# Tuning a minibinder against a STAS/SEC14 domain protein

The target was a STAS/SEC14 domain-containing protein from Cytophagales, possibly a single domain of a longer chain. Its binding site was formed mainly by two helical stretches and the loops beside them.

Target sequence: MQKIFENEFVHTYFDVNTKMAKNIWKEQSQELTEAQFKDILIQLQSAIFSHPATTLLLDVRLFKFVIEPEVQEWVSAYVMVNYTKNGITKIASILPSSIFERVSLQQTIDENITERALQRAHFDDEDQAKAWLLA

Starting minibinder, 91 residues: GPKWTVKVERKTEDSVLVKIFRDGVQVDQKEIPVEPEYVEPVVAELERLFSVGDIENIEVKDDYFVIYYRDGNILMIYVRPNGKVFVVYKN

Backbone model:
Amino acid sequence: MQKIFENEFVHTYFDVNTKMAKNIWKEQSQELTEAQFKDILIQLQSAIFSHPATTLLLDVRLFKFVIEPEVQEWVSAYVMVNYTKNGITKIASILPSSIFERVSLQQTIDENITERALQRAHFDDEDQAKAWLLA
Amino acid sequence: GPKWTVKVERKTEDSVLVKIFRDGVQVDQKEIPVEPEYVEPVVAELERLFSVGDIENIEVKDDYFVIYYRDGNILMIYVRPNGKVFVVYKN
Repeated sequence: MQKIFENEFVHTYFDVNTKMAKNIWKEQSQELTEAQFKDILIQLQSAIFSHPATTLLLDVRLFKFVIEPEVQEWVSAYVMVNYTKNGITKIASILPSSIFERVSLQQTIDENITERALQRAHFDDEDQAKAWLLA
Repeated sequence: GPKWTVKVERKTEDSVLVKIFRDGVQVDQKEIPVEPEYVEPVVAELERLFSVGDIENIEVKDDYFVIYYRDGNILMIYVRPNGKVFVVYKN
């Protein structure tokens, strides 16, 4: 995999063989502000969209930023729509084990906006997530 | 410590009622406006969320619920009229 974006909060990779993009969030995400979080998502999306990615793997096992409802709405209305517009057809997430973190992240990622061209699924481990993305 | 239970139901064609009990006694309630087509889905989702863990305390705010779980976890739950349920996790 080629690393296409990185900072202290998230690394983004692209695999030319599978056309899979992968975001790995880090525990330092706990310290993000809302403005930083939005800016980072815009930047990493720009990096992903400069490659012919068709699937996205979200590793949120260490993701700790607290996403308030207005930001959750922005993710659904802007971030997820941009993935669809730029050729992403499947998004798989690898969730942390805590039921509390899981319910919040599922609400953010699944989000209520209906994207008919975008499939979303959640997994406990990376191998299952990759298998689903490549199916 | 006290046992918390929550009952969620359709109140009207376009609202959901959340009733909060401590040791079997109702201590609070909140009526939430929800468009009719989303009332049943919102009832189901709220029932699920209130059941994810052992509750130490519940606070009813103007626009959201705060659930304190015995292990120190906190969920904040917001419900929009269009049936969206936002879940914010802390700690």

In the starting model, the binder's last strand lay against target Val66, Glu68, Pro69 and Glu73, with backbone hydrogen bonds to target Gln72 and Ser104. Several other binder side chains gathered around target Ile99, Phe100 and Val103. All structures and binding outcomes described here were computed, not measured.

## Trial 1: R80I/Y89F

Binder Arg80, on strand 6, grazed target Pro69, Glu70 and Glu73. Binder Tyr89, on strand 7, rested against target Phe100 and Glu101 and made a backbone hydrogen bond to Ser104. With R80I/Y89F, predicted binding was far weaker, and the starting design remained the running best.

The variant could not be placed reliably on the target. Both substitutions removed polar groups, but their effects could not be separated.

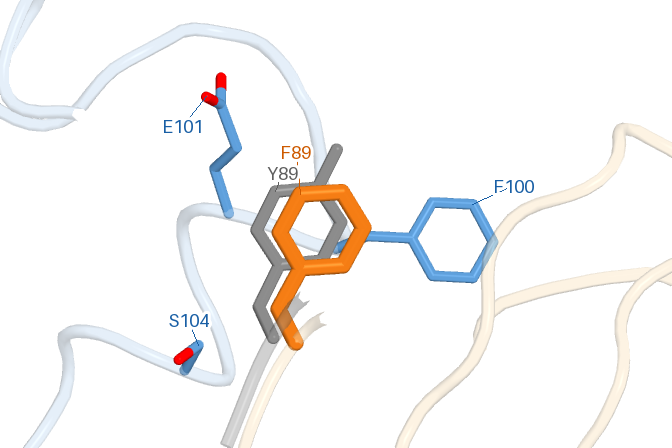
Y89F is shown beside target Phe100, Glu101 and Ser104, with the old side chain gray, the new one orange and target residues blue. Only one of the repeated predictions is pictured each time, with dashes for its possible hydrogen bonds; only those that persist from model to model count as bonds in the text.

## Trial 2: Y78M

Y78M replaced binder Tyr78, which lay against target Pro69, with a flexible methionine. The substitution was predicted to destabilize the complex severely and was dropped.

No dependable binding arrangement emerged. Aromatic rings stack well against proline, so the tyrosine probably supplied a flat, rigid surface that methionine could not reproduce.

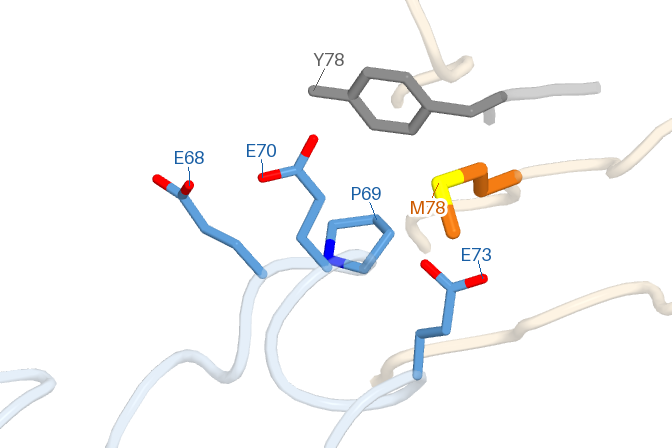
Y78M is shown with target Glu68, Pro69, Glu70 and Glu73.

## Trial 3: K84R

Binder Lys84, on strand 7, made only glancing contact with target Glu111, Asn112 and Ile113. K84R kept its positive charge. Predicted affinity was essentially unchanged, so lysine stayed.

The arginine formed hydrogen bonds to target Ser76 and the backbone of target Gln107. These may have done little more than replace bonds to water.

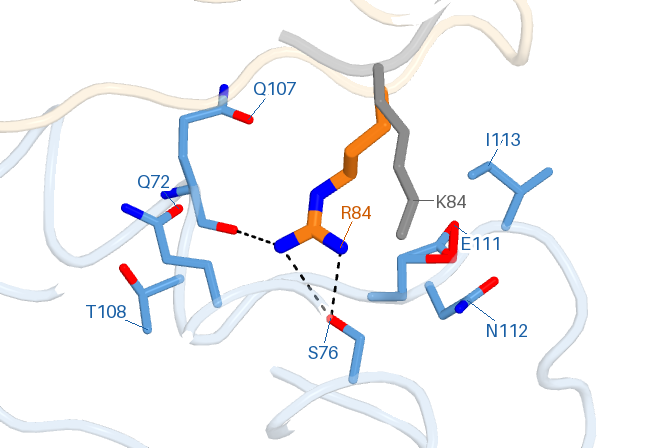
K84R appears among target residues including Ser76, Gln107 and Glu111.

## Trial 4: Y69F/R80K

Y69F/R80K removed the hydroxyl from binder Tyr69, a strand 5 residue touching target Phe100, and shortened binder Arg80 near target Pro69, Glu70 and Glu73. The predicted effect was negative, and neither substitution was kept.

Binder Phe69 still met target Phe100, while binder Lys80 had no consistent partner. Either the missing hydroxyl or the shorter reach toward the glutamates could have been responsible.

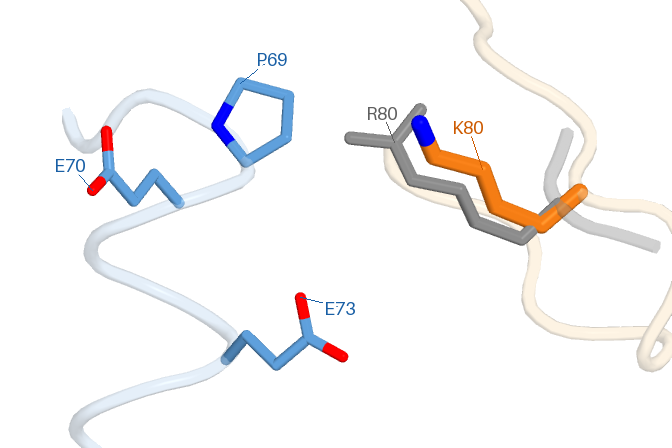
R80K is drawn with target Pro69, Glu70 and Glu73.

## Trial 5: Y78L/K84E

Y78L/K84E put leucine in place of the binder ring on target Pro69 and reversed the charge of binder Lys84 near target Glu111. The variant was a much poorer predicted binder and was discarded.

Its position on the target was too uncertain to interpret. Losing binder Tyr78 may have been enough, as in trial 2, although repulsion between glutamates could also have contributed.

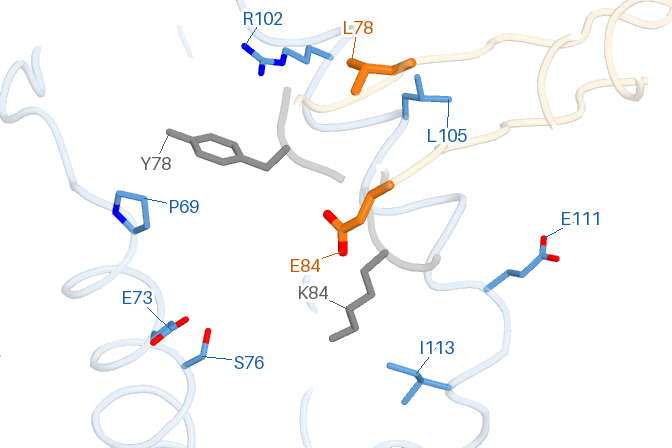
Y78L/K84E is shown with target residues including Pro69, Glu73, Ser76 and Glu111.

## Trial 6: R80K/Y89V

R80K/Y89V changed binder Arg80, at the edge of target Glu70 and Glu73, and binder Tyr89, against target Phe100 and Glu101. Predicted affinity decreased sharply, leaving the running best as it was.

The model offered no trustworthy complex. Valine suits a strand but covers much less surface than tyrosine. Size was not a full explanation, however: trial 1 kept a ring at this position and fared similarly, and both trials also replaced binder Arg80.

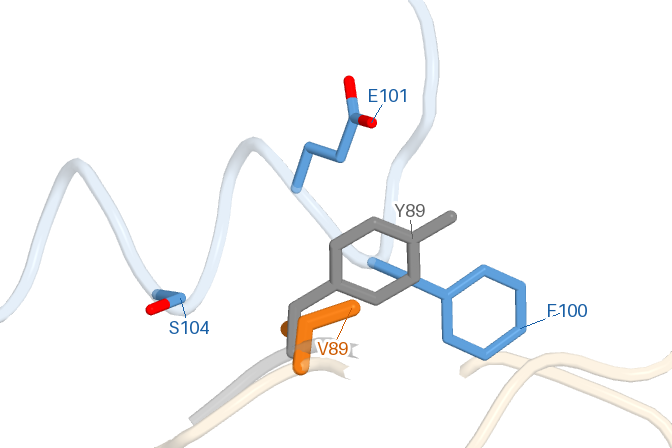
Y89V appears beside target Phe100, Glu101 and Ser104.

## Trial 7: L75F/F86S

Binder Leu75, on strand 6, touched target Phe100 and Val103, while binder Phe86, on strand 7, covered target Pro69, Gln72 and Glu73. L75F/F86S enlarged the first and made the second small and polar. Predicted binding was much weaker, and the pair was set aside.

No reliable contacts could be assigned. Crowding at binder position 75 and lost nonpolar surface at position 86 were both plausible causes.

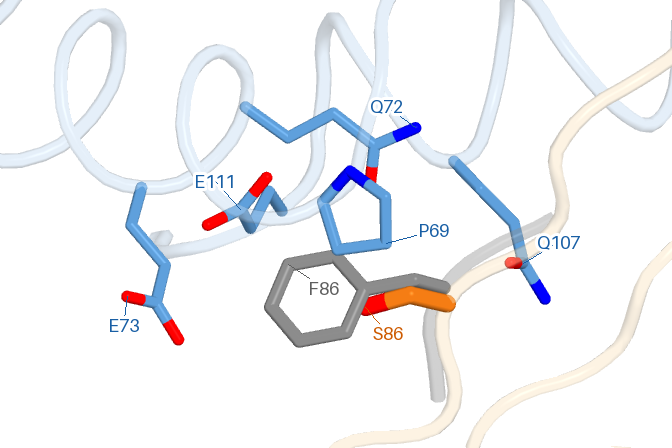
F86S is shown with target Pro69, Gln72, Glu73, Gln107 and Glu111.

## Trial 8: F86L

F86L exchanged the binder ring over target Pro69, Gln72 and Glu73 for a smaller side chain that was still hydrophobic. Predicted affinity increased, and this variant became the running best.

Binder Leu86 kept contact with target Pro69 and Glu73 but no longer packed against Gln72, and binder Lys84 gained a hydrogen bond to target Ser76. Leucine may have let the strand settle differently. The contacts did not fully explain the gain, since a bond to the same serine had brought none in trial 3.

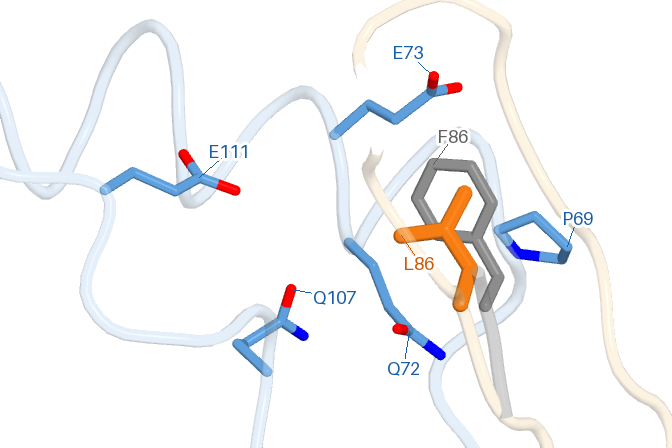
F86L is drawn with target Pro69, Gln72, Glu73, Gln107 and Glu111.

## Trial 9: R48W/L86H

Binder Arg48, on helix 1, brushed target Val103 and Gln106, and binder Leu86 sat on target Pro69 and Glu73. R48W/L86H made both positions aromatic. The combination was predicted to destabilize the complex and was not adopted.

Binder His86 formed hydrogen bonds to target Gln72, Glu73 and Glu111. The tryptophan only skimmed target Ile99 and Val103, and binder Leu75 lost its packing against that valine. The new bonds may not have repaid the lost packing and the cost of burying polar groups.

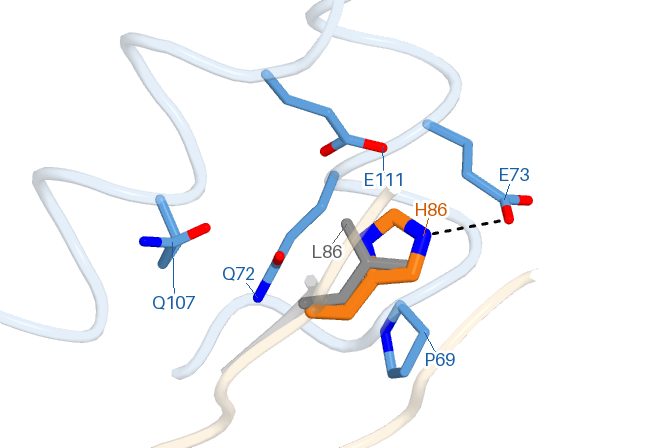
L86H appears with target residues including Gln72, Glu73 and Glu111.

## Trial 10: E45N

E45N removed the negative charge of binder Glu45, a helix 1 residue with no persistent target contact. The predicted effect was about neutral, so the F86L design remained the running best.

The asparagine lightly touched target Gln106 and Asp110, and the binder shifted. Binder Val52 and Tyr69 left the target's Ile99 and Phe100 patch for Arg102, while binder Arg48 reached target Leu105. Gains and losses apparently balanced.

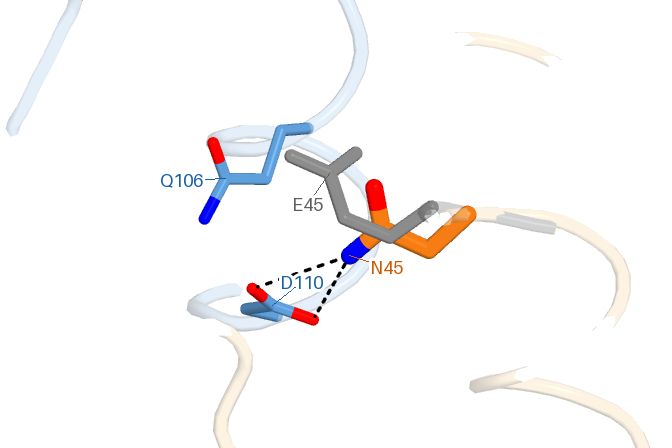
E45N is shown near target Gln106 and Asp110.

## Trial 11: V85I

Binder Val85, on strand 7, had no regular partner on the target, and V85I lengthened it by one carbon. The result was a poorer predicted binder, so valine was retained.

The isoleucine just reached target Thr108 and Ile109. Its bulk may have disturbed the seating of the strand, but such faint contacts left the cause unclear.

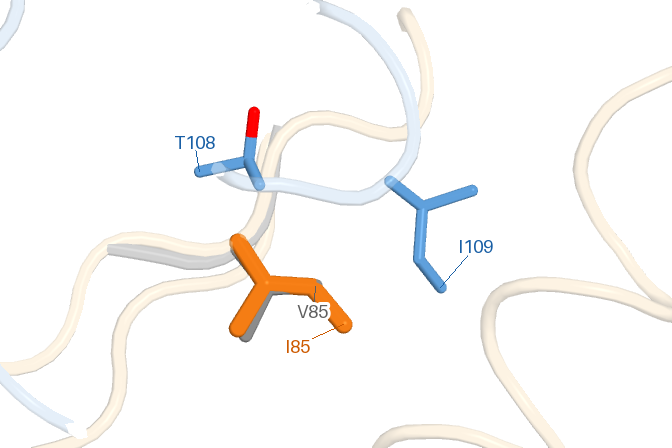
V85I is drawn beside target Thr108 and Ile109.

## Trial 12: K11A

K11A trimmed binder Lys11, on strand 1 and away from the interface. Predicted binding stayed about the same, and the substitution was not carried forward.

Alanine made no lasting target contact either, suggesting that this position had little part in recognition.

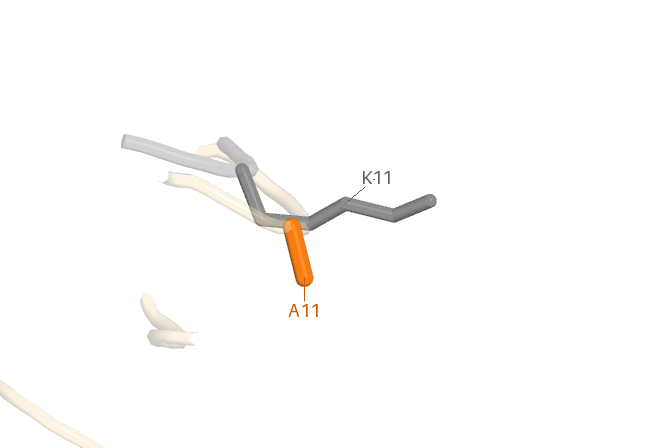
K11A is shown with no target residue close enough to be drawn.

## Trial 13: E45N/L86F

E45N/L86F neutralized binder Glu45, which lacked a steady partner, and restored phenylalanine where binder Leu86 met target Pro69 and Glu73. The pair was predicted to stabilize the complex. It gave a new running best that differed from the start only by E45N.

Binder Phe86 regained target Gln72, and binder Asn45 grazed target Gln106 and Ile109. The binder shifted again, bringing its Arg48 onto target Leu105 and its Val52 and Tyr69 onto target Arg102. Binder Val52 released target Ile99 and Phe100, and binder Leu49 released target Val103.

The two positions appeared to depend on each other. Leucine had been favored alongside binder Glu45, whereas phenylalanine did better alongside Asn45, perhaps because the larger ring suited the shifted orientation.

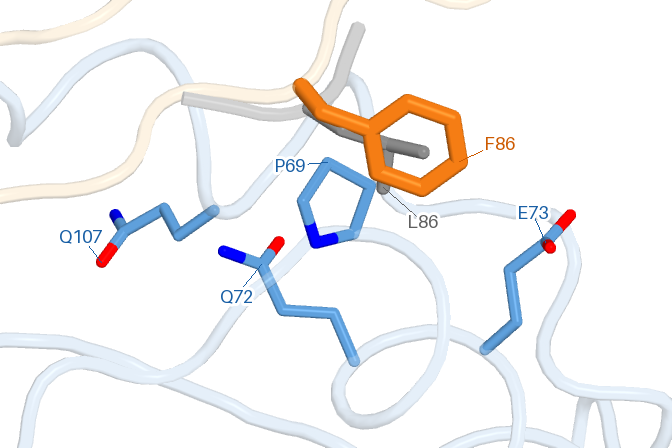
L86F appears with target Pro69, Gln72, Glu73 and Gln107.

## Trial 14: R48P/L49A

R48P/L49A altered neighbors on binder helix 1: Arg48, which leaned on target Leu105, and Leu49, which lightly touched target Arg102 and Gln106. Predicted affinity decreased greatly, and both substitutions were dropped.

Neither new residue held on to the target. Binder Val52 and Tyr69 returned from target Arg102 to Phe100, and binder Asp71 lost a salt bridge with that arginine. Proline tends to disrupt helices and alanine offers little packing surface, so either could have undermined the shifted orientation.

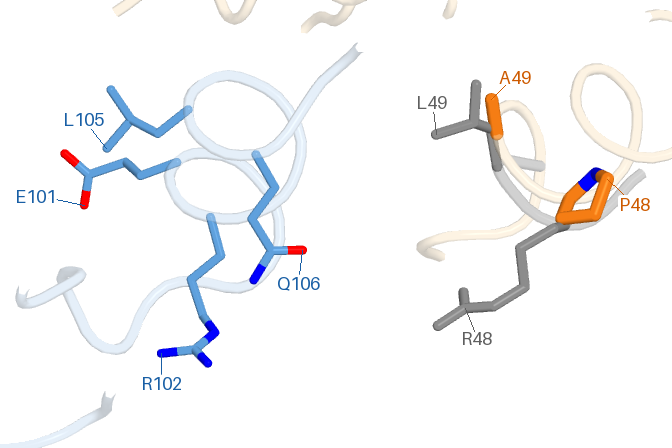
R48P/L49A is shown with target Glu101, Arg102, Leu105 and Gln106.

## Trial 15: V52L

V52L enlarged binder Val52, a loop residue resting against target Arg102. Predicted binding was weaker, and the running best kept its valine.

The leucine contacted target Ile99, Phe100 and Val103, and the binder moved so that its Tyr69, Asn73 and Leu75 also met Phe100. Binder Arg48 left target Leu105, and the salt bridge from binder Asp71 to target Arg102 broke. The added hydrophobic contact was probably worth less than the interactions it displaced.

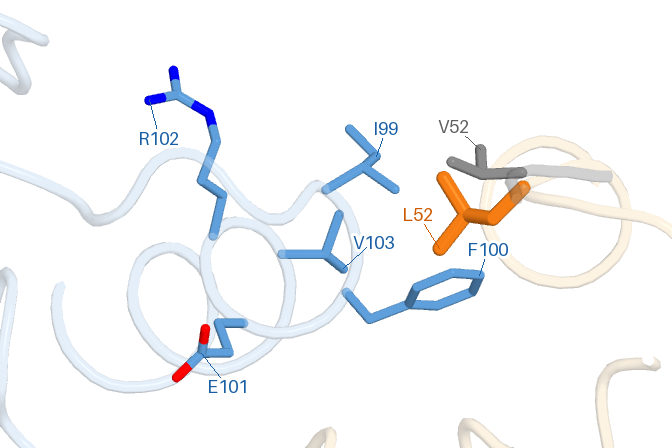
V52L is drawn with target Ile99, Phe100, Glu101, Arg102 and Val103.

## Trial 16: D54S/V88I

Binder Asp54, in a loop, was just within reach of target Arg102, and binder Val88, on strand 7, lay against target Ile67, Glu68 and Pro69. D54S/V88I had a strongly negative predicted effect and was not kept.

The serine had no stable contact, while the isoleucine added target Val66. Binder Asn91 gained a hydrogen bond to target Lys64, but binder Val87 lost its backbone bond to target Gln72, and binder Arg48 lost target Leu105. Extra bulk may have displaced the strand, or the missing charge may have weakened attraction to the arginine.

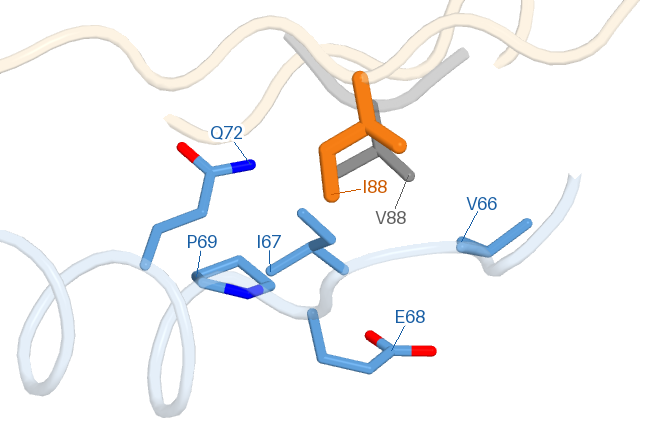
V88I appears beside target Val66, Ile67, Glu68, Pro69 and Gln72.

## Trial 17: Y69R

Y69R put arginine where the ring of binder Tyr69 lay against target Arg102. This made a far poorer predicted binder, so tyrosine stayed.

The new arginine bonded to the backbone of target Ser98 and still touched Arg102, bringing like charges together. Binder Asp71 lost its salt bridge, binder Val87 left target Gln106, and binder Asn91 lost its backbone bond to target Lys64. Charge repulsion was the likeliest cause.

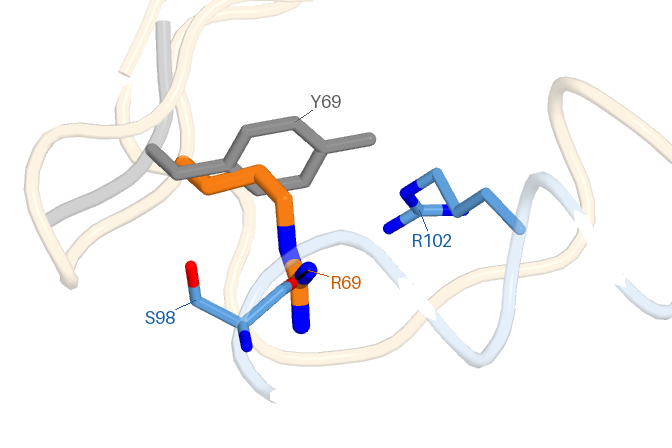
Y69R is shown with target Ser98 and Arg102.

## Trial 18: R48H/F86Y

R48H/F86Y shortened binder Arg48, on target Leu105, and added a hydroxyl to binder Phe86, on target Pro69, Gln72 and Glu73. Predicted affinity decreased, and the running best was unchanged.

Both new residues kept those partners, and the tyrosine added a hydrogen bond to target Glu73, but binder Asn91 lost contact with target Ile99. As in trial 9, polarity at binder position 86 may have carried a cost, though both trials also replaced binder Arg48.

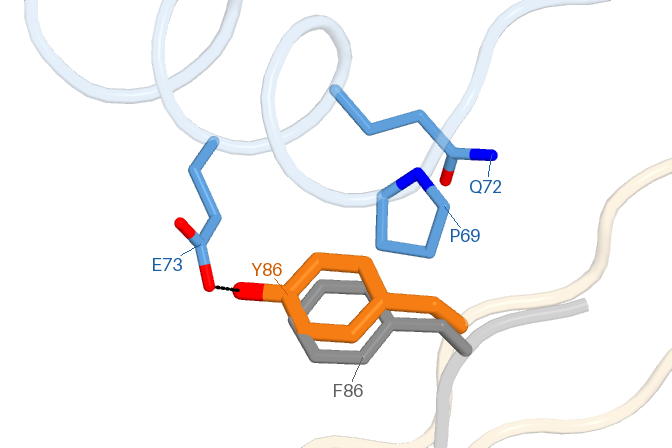
F86Y is drawn with target Pro69, Gln72 and Glu73.

## Trial 19: N73D

Binder Asn73, on strand 6, formed a hydrogen bond to target Ser98 and touched target Ile99. N73D added a negative charge with almost no change in shape. Predicted binding was stronger, and the variant became the running best.

Binder Asp73 preserved both contacts and gained a salt bridge with target Arg102, while binder Asn91 lost some packing against target Lys64. The gain probably came from adding a complementary charge where the side chain already fitted.

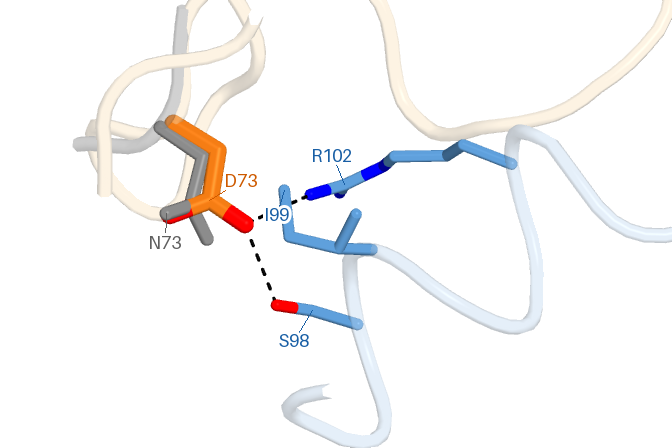
N73D appears with target Ser98, Ile99 and Arg102.

## The final design

The best design overall carried E45N/N73D, with F86L having been adopted and later reversed. It was a far better predicted binder than the start, and its interface was modelled with confidence.

Final sequence: GPKWTVKVERKTEDSVLVKIFRDGVQVDQKEIPVEPEYVEPVVANLERLFSVGDIENIEVKDDYFVIYYRDGDILMIYVRPNGKVFVVYKN

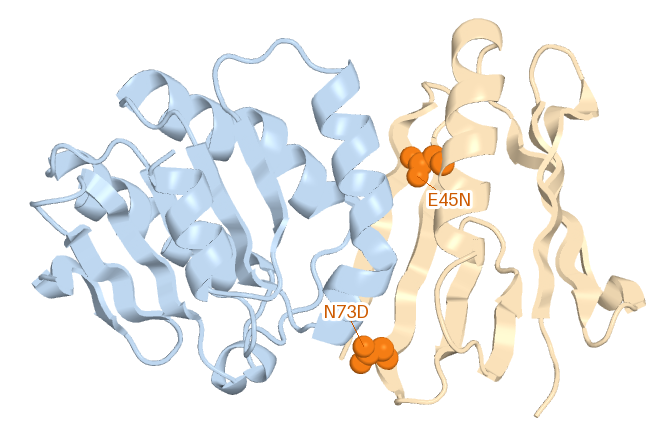
The whole final complex is shown with the target pale blue, the binder pale orange and the E45N/N73D side chains as orange spheres.

## What this target wants from a binder

The predictions favored surrounding target Arg102 with negative charge and close packing. Binder Asp54, Asp71 and Asp73 supplied salt bridges, while binder Val52 and Tyr69 lay against the arginine. Nearby, binder Arg48, Leu49, Leu75 and Tyr89 met target Leu105, Gln106, Val103 and Ile99, respectively. A neutral asparagine at binder position 45 seemed to promote this orientation despite making little contact itself.

Around target Pro69, the models favored an aromatic binder Tyr78, a compact Val88 and a hydrophobic residue at position 86, preferably phenylalanine once Asn45 was present. Backbone hydrogen bonds from binder Val87 to target Gln72 and from binder Asn91 to target Lys64 secured the last strand.

The predictions argued against a positive charge beside target Arg102, removal of the ring at binder position 78, and extra bulk at binder positions 52 and 85. Paired substitutions gave less certain warnings against proline in binder helix 1, polar residues at position 86, and replacing binder Arg80 or Tyr89. Extra hydrogen bonds alone were an unreliable guide to stronger predicted binding, whereas a complementary charge on a side chain that already fitted was favored.